The surface this nanobody covers on its target, a bacterial HTH cro/C1-type domain-containing protein, is a patch of helices and connecting loops rich in lysine, arginine and glutamine.

Target sequence: MHPKDEQFFKALGTRISCARKAHKLTQQQLAERLGIAQQTLAHYEGGRLRLPASLLPELTRTLGLSSDELLGQNVTPDGKRGPSSKLQQQIEAISRLPKARQRFVSEMLDTVLAQASSKEGDLKQ

Starting nanobody: QVQLVESGGGVVQPGRSLRLSCAASGSTSSIDVMGWYRQAPGKQRELVASIFIDSGTTNYADSVKGRFTISRDNSKNTMYLQMNSLKPEDTAVYYCYAELDPRYYSEEDDQYDYWGQGTQVTVSS

A model of the two together, with the target as the first chain:
């Protein structure tokens, strides 16, 4: 697989995985809806296989995403691609790091967010 | 590799409670979804409850909503299913289930979902 294709399908797989979890679906449940094996969906979500276009109709319907959103077409309401925020750019850069580094950064963010929440939003008194 | 071991099954009268446990061991840091499936005699295996590790979000089958609660211990390697107001229809083998996070698959991963051996729950008078 060409390096550009690898990056494309990894990003696509991540968007599928995140949307799936937002819909409270396991890989097994989504695979069942798609009519494929769970292992096949796992490969698509991990970016190890090229996603067939024939799966897009069910994916968009089940996950509540447009084909443009799944394919990474970041179109603003007026049809232009807007500039990414600094935070978005940092997240994109982090996604290119080794997996151990990504997990470390994610844990640091969790800690920072928990600190902010515990001062304001924790109503367990 | 991940290993899942269930416990806590048994025979109880209708209206009583049971608490199932699932201990996870091995390479558990990559797990992002855990849950419980069940299979009654002559029926297909069905999802009972799931918990999404990063968000803490839970999901339940309609047949168990309000009666069953999925949770994780502070140890983070043990998941529970509290089953209240048990009915004869809840009689089944209950299986612990886990999925790996697609964002962190390694090149050597060849299995993306894991299952326990099952624990029998029987609800009868």
């Amino acid at each position: 697989m060409h390096p550009k294709d690898e990056q494309f399908f990894k990003a696509l797989g991540t968007r599928i995985s995140c949307a799936r979890k937002a819909h409270k679906l396991t890989q097994q449940q989504l695979a069942e809806r798609l009519g494929i094996a769970q292992q096949t969906l796992a490969h698509y979500e991990g970016g190890r296989l090229r996603l067939p276009a024939s799966l897009l109709p069910e994916l968009t319907r089940t996950l509540g995403l447009s084909s443009d959103e799944l394919l990474g077409q970041n179109v603003t309401p007026d049809g232009k691609r807007g500039p990414s925020s600094k935070l978005q750019q940092q997240i994109e850069a982090i996604s290119r790091l080794p997996k151990a580094r990504q997990r470390f950064v994610s844990e640091m963010l969790d800690t920072v967010l928990a600190q902010a929440s515990s001062k304001e939003g924790d109503l367990k008194q | 590799q991940v290993q899942l071991v269930e416990s806590g099954g048994g025979v109880v009268q209708p209206g009583r409670s049971l608490r199932l446990s699932c201990a996870a061991s091995g390479s558990t840091s990559s797990i992002d979804v855990m849950g419980w499936y069940r299979q009654a005699p002559g029926k297909q295996r069905e999802l009972v409850a799931s918990i999404f590790i990063d968000s803490g979000t839970t999901n339940y089958a309609d047949s168990v909503k309000g009666r069953f609660t999925i949770s994780r211990d502070n140890s983070k390697n043990t998941m529970y299913l509290q089953m209240n107001s048990l009915k004869p229809e809840d009689t089944a083998v209950y299986y612990c289930y886990a999925e790996l996070d697609p964002r962190y698959y390694s090149e050597e991963d060849d299995q993306y979902d894991y299952w326990g051996q099952g624990t029998q729950v029987t609800v009868s008078s």

All structures here are models, and the binding effects are computed from them rather than measured. Residues are numbered sequentially along each chain, not by an antibody scheme. Every replacement is in the binder, and each variant is built from and compared with the reference, the best design so far.

## Variant 1

What happens when D32T+E99Q removes acidic groups from CDR1 and CDR3?

Result: A large predicted loss. In the reference, D32 forms a salt bridge with target K21, while E99 forms one with target R20 and hydrogen-bonds to the backbone of Q27. The variant cannot be placed reliably. Lost charge pairing is a likely cause, though the two replacements cannot be separated.

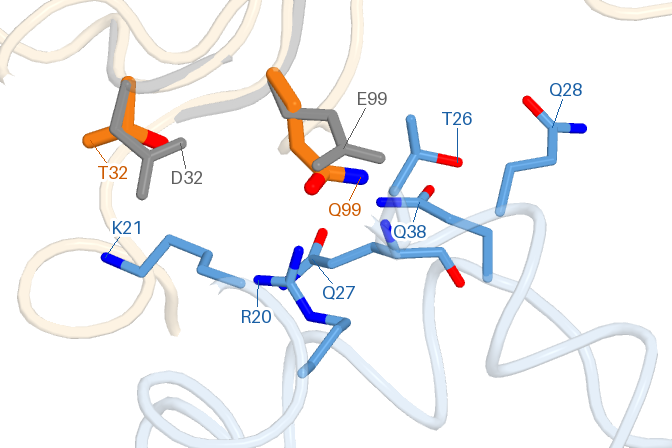
D32T+E99Q overlaid on the reference pose, with old side chains gray, new ones orange and target residues, including R20 and K21, blue. In every panel, a dashed line is a polar contact in that particular model; the description keeps to bonds found in a majority of the models.

## Variant 2

How does CDR3 respond to the smaller side chains of E107A+Y112L?

Result: Predicted binding is greatly reduced. E107 only grazes target R48, but Y112 hydrogen-bonds to it and lies against target Q39, A42 and H43. No dependable pose emerges, perhaps because leucine cannot cover the same surface as a flat ring.

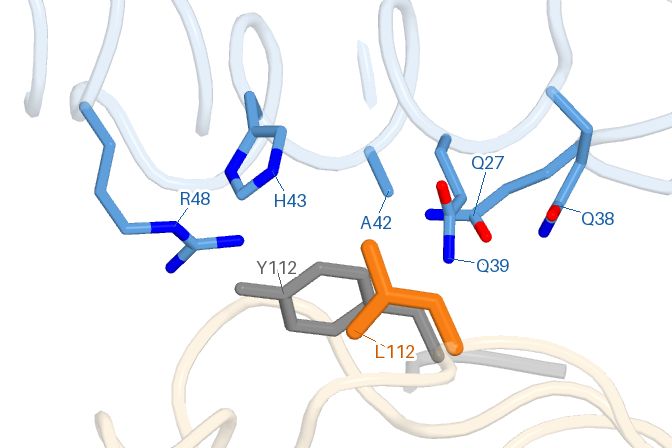
Y112L beside target Q39, A42, H43 and R48.

## Variant 3

What if the leucine comes with a glycine instead, as D109G+Y112L?

Result: This too is expected to hurt badly, and the pose is again uncertain. D109 makes a backbone hydrogen bond with target R48, which a flexible glycine might loosen. The shared Y112L is the natural suspect, but it is never tested alone.

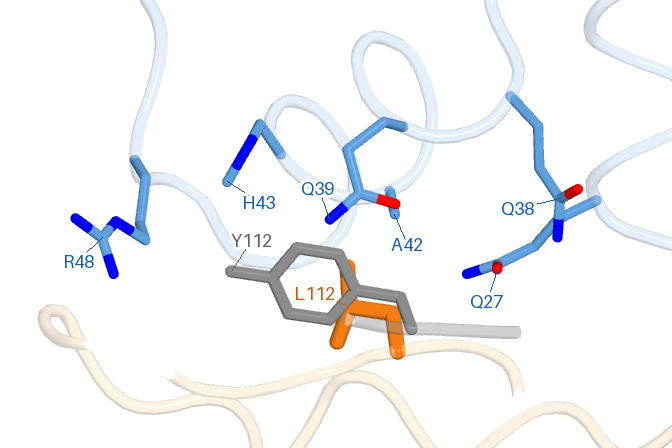
Y112L with target Q39, A42, H43 and R48 nearby.

## Variant 4

Can charges stand in for aromatic rings in CDR2 and CDR3, with F52D+Y104K?

Result: The pair is predicted to weaken binding sharply. F52 rests on target K21, K24 and L25, and Y104 on the target's R103; the variant has no trustworthy placement. An acid near lysines looks attractive, but their long hydrocarbon stems may suit a ring better.

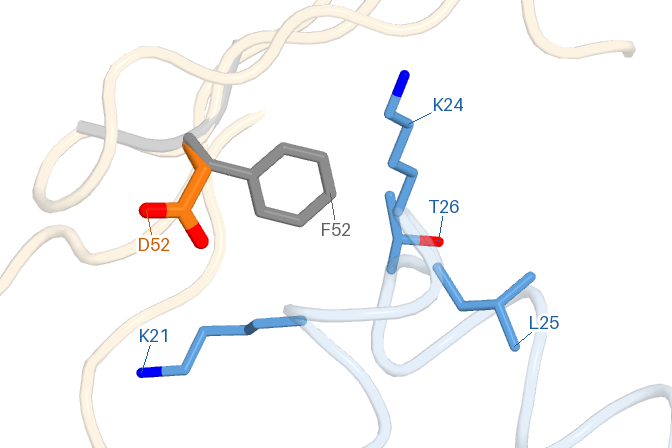
F52D overlaid on the reference pose, near target K21, K24 and L25.

## Variant 5

What does shrinking a CDR3 tyrosine with Y105S do?

Result: Predicted binding is essentially unchanged, and the reference stays. Y105 hydrogen-bonds to target Q27 and touches A42 and G46, whereas serine makes a backbone hydrogen bond with target R48. New contacts elsewhere may compensate, including a salt bridge from binder D101 to target K21.

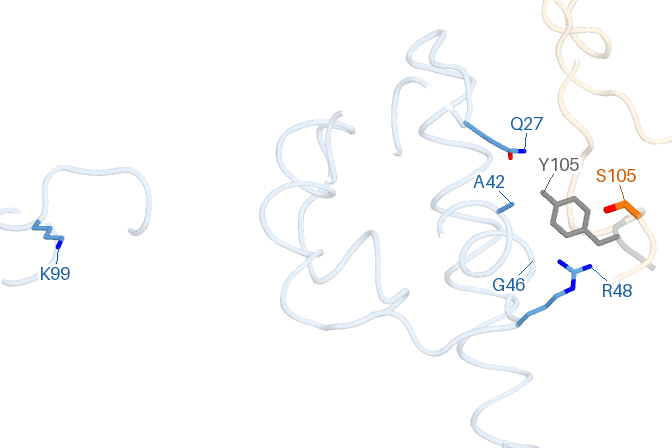
Y105S among target Q27, A42, G46 and R48.

## Variant 6

How do two other CDR3 tyrosines take replacement, in Y97D+Y104M?

Result: A predicted loss. Y97 leans on target T26 and Y104 on target R103, but neither new residue keeps a stable contact. Binder Y105 also loses its hold on target Q27 and G46, suggesting that the disturbance spreads along the loop.

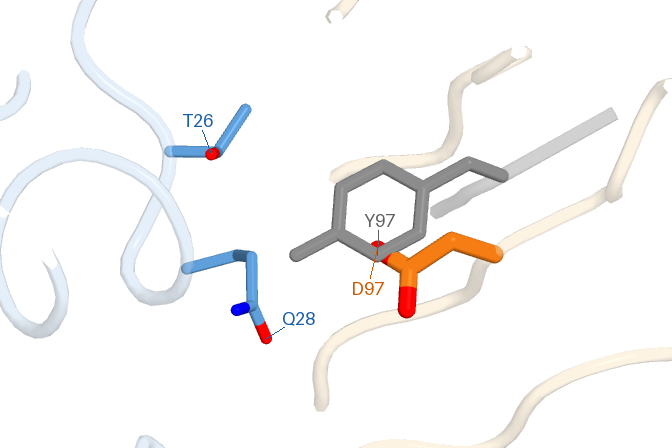
Y97D near target T26 and Q28.

## Variant 7

What follows when Y112F removes just a hydroxyl from CDR3?

Result: Predicted binding is improved, and this variant becomes the reference. The ring stays against target Q39, A42 and H43, and packing against R48 replaces the hydrogen bond to it. The site appears to value the ring more than its polar tip.

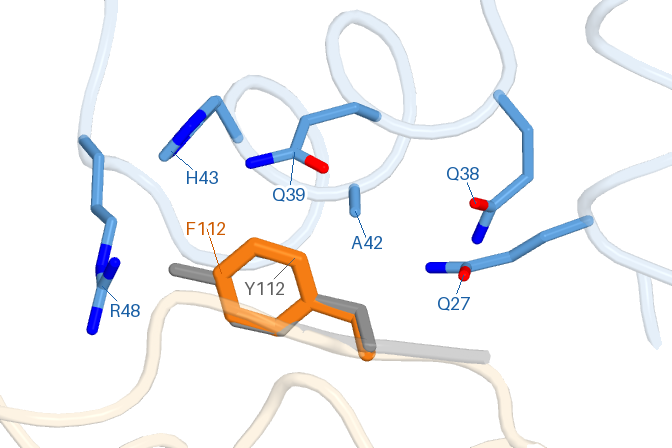
Y112F beside target Q39, A42, H43 and R48.

## Variant 8

With F112 carried forward, what is the effect of D110P in CDR3?

Result: It is expected to hurt. D110 makes a backbone hydrogen bond with target Q39, while the proline has no lasting contact. Neighboring binder D109 loses its bond with target R48 too, so proline's restricted backbone may reshape the loop in this setting.

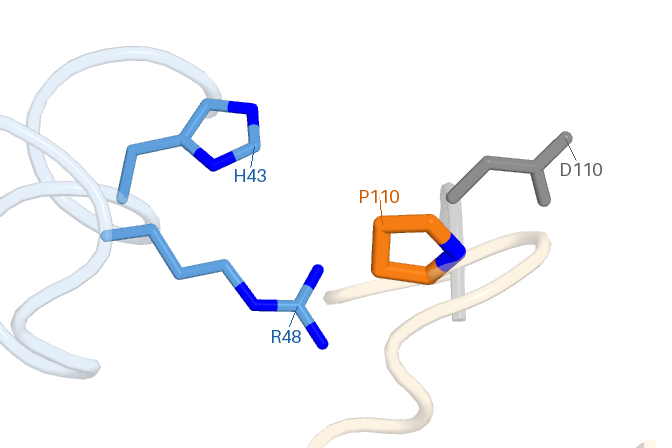
D110P with target H43 and R48.

## Variant 9

How does CDR2 fare with the added aromatic bulk of F52W+D54Y?

Result: A steep predicted loss. D54 has no regular target partner, whereas F52 fits against target K21, K24 and L25. Tryptophan may be too large there, but without a reliable pose the tyrosine cannot be ruled out.

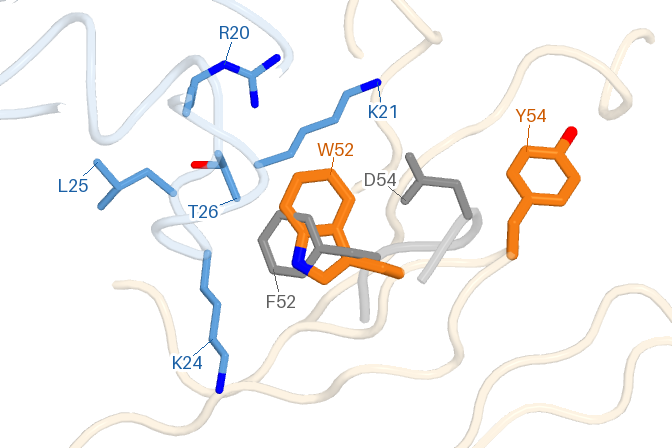
F52W+D54Y near target K21, K24 and L25.

## Variant 10

What comes of trimming CDR2 and CDR3 side chains with T57A+Y97T?

Result: Predicted binding falls far below the reference. A57 still touches target K24, as threonine does, but T97 gives up the contact with target T26. Binder E99 gains a hydrogen bond to the target's Q28 backbone and loses its salt bridge with R20, possibly a costly exchange.

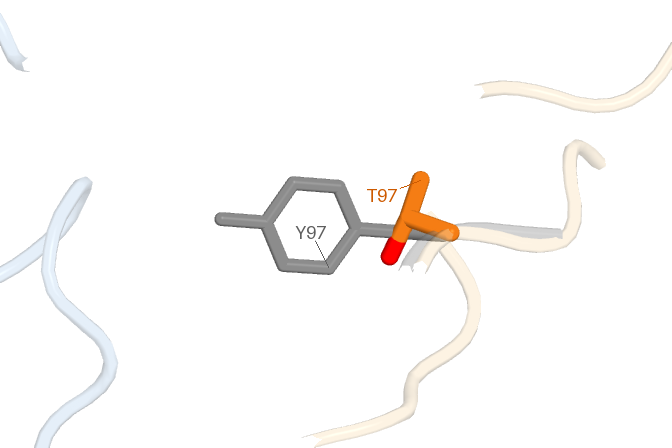
Y97T, with the reference binder overlaid on the new pose.

## Variant 11

What does a large ring do at the interface's edge, with D101W in CDR3?

Result: It is predicted to weaken binding greatly. D101 only brushes target K21, yet the variant finds no convincing pose. That faint contact does not explain the loss; crowding or an altered loop shape might.

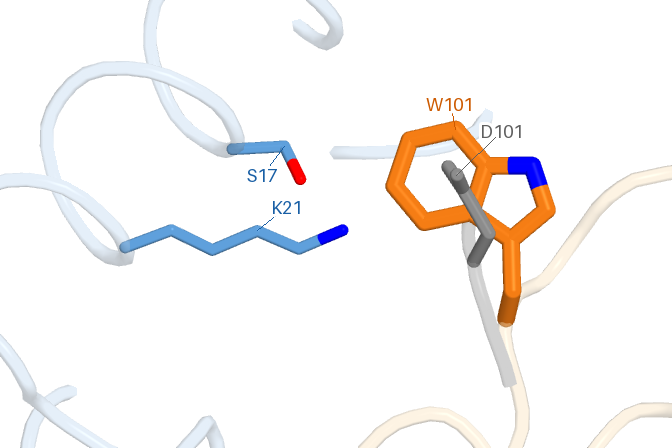
D101W near target S17 and K21.

## Variant 12

Suppose CDR3 loses one tyrosine and acquires another: how does Y105Q+D110Y compare?

Result: Predicted binding is reduced. Q105 trades the tyrosine's contacts with target Q27, A42 and G46 for a backbone hydrogen bond with R48. Y110 scarcely reaches target Q39, with which D110 makes a backbone bond. Either change could contribute.

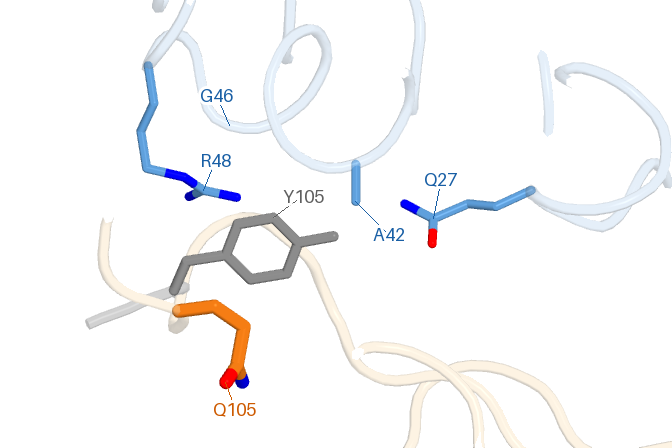
Y105Q among target Q27, A42, G46 and R48.

## Variant 13

And what of Y105T on its own?

Result: A predicted loss. Threonine, like serine, swaps the tyrosine's contacts for a backbone hydrogen bond with target R48, so ring removal alone cannot explain the outcome. Threonine's branching, the absence of the salt bridge from binder D101, or the F112 background may make the difference.

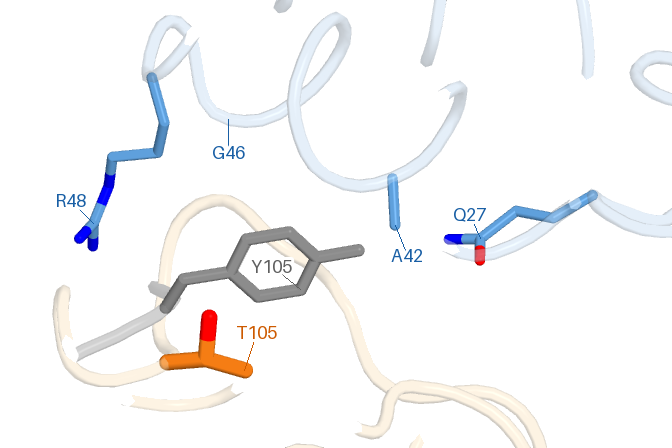
Y105T beside target Q27, A42, G46 and R48.

## Variant 14

What happens when S30R+E107P puts arginine in CDR1 and proline in CDR3?

Result: The pair is predicted to strengthen binding, and both replacements join the reference. Position 30 has no stable target contact before or after. P107 makes a backbone hydrogen bond with target R48, which E107 only skims. Proline may steady a useful loop shape, though the gain belongs to the pair.

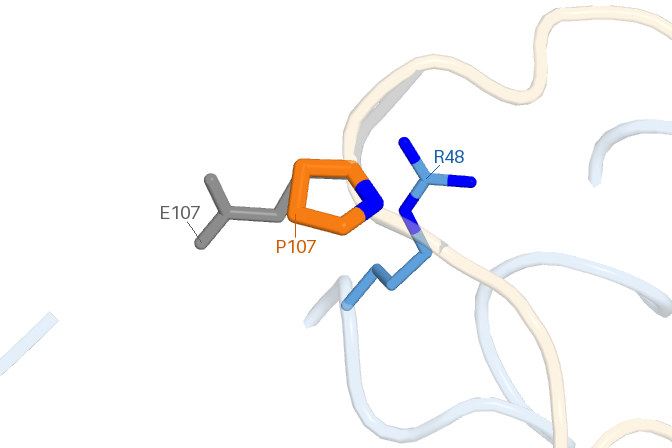
E107P next to target R48.

## Variant 15

Does it matter if P107E+D110P moves the proline along CDR3?

Result: Predicted binding is about level, so the reference is kept. E107 loses the backbone bond with target R48, but P110 retains the one with Q39, unlike in variant 8. Binder Y105 loses its bond to target Q27, perhaps offset by new contacts from binder E99, L100 and P102. A proline's effect seems to depend on the rest of the sequence.

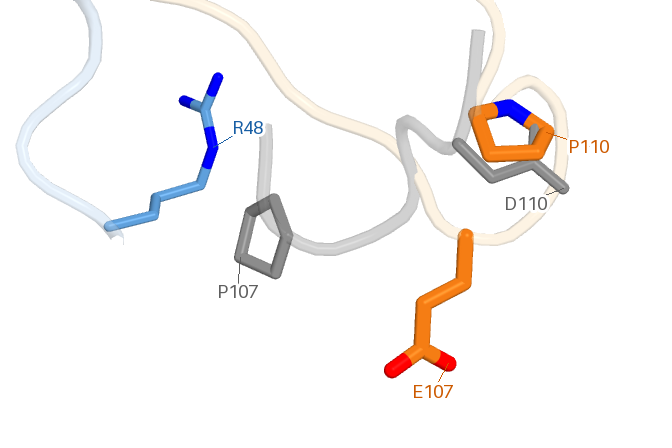
P107E+D110P with target R48.

## What the predictions favor

The best design carries S30R+E107P+Y112F. It shows a large predicted gain over the start, with moderate confidence in its modelled interface.

Final nanobody: QVQLVESGGGVVQPGRSLRLSCAASGSTSRIDVMGWYRQAPGKQRELVASIFIDSGTTNYADSVKGRFTISRDNSKNTMYLQMNSLKPEDTAVYYCYAELDPRYYSPEDDQFDYWGQGTQVTVSS

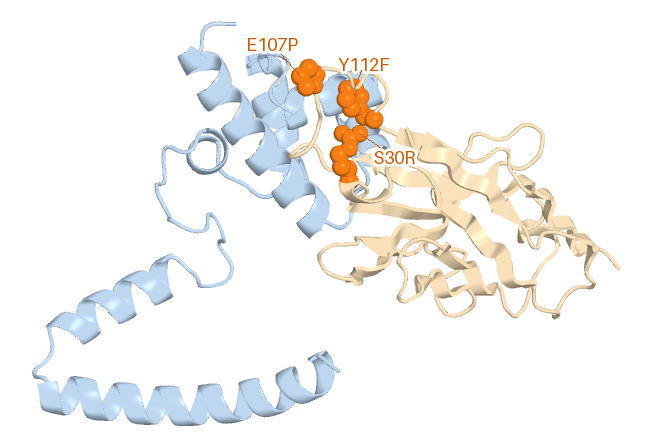
The whole final complex, target pale blue and binder pale orange, with the side chains of S30R+E107P+Y112F as orange spheres.

The predictions favor acidic binder residues at 32 and 99, facing target K21 and R20. They also favor aromatic packing: binder F52 on target K21, K24 and L25, binder Y97 on target T26, and binder F112 on target Q39, A42, H43 and R48. Among these, only the preference for phenylalanine over tyrosine at 112 rests on a single replacement.

The binder's CDR3 does best with Y105 against target Q27, A42 and G46, and with P107, D109 and D110 making backbone bonds to target R48 and Q39. The models argue against neutralizing both salt bridges, shrinking the rings at binder 52, 97 or 112, enlarging 52 and 54 together, and placing tryptophan at 101 or threonine at 105.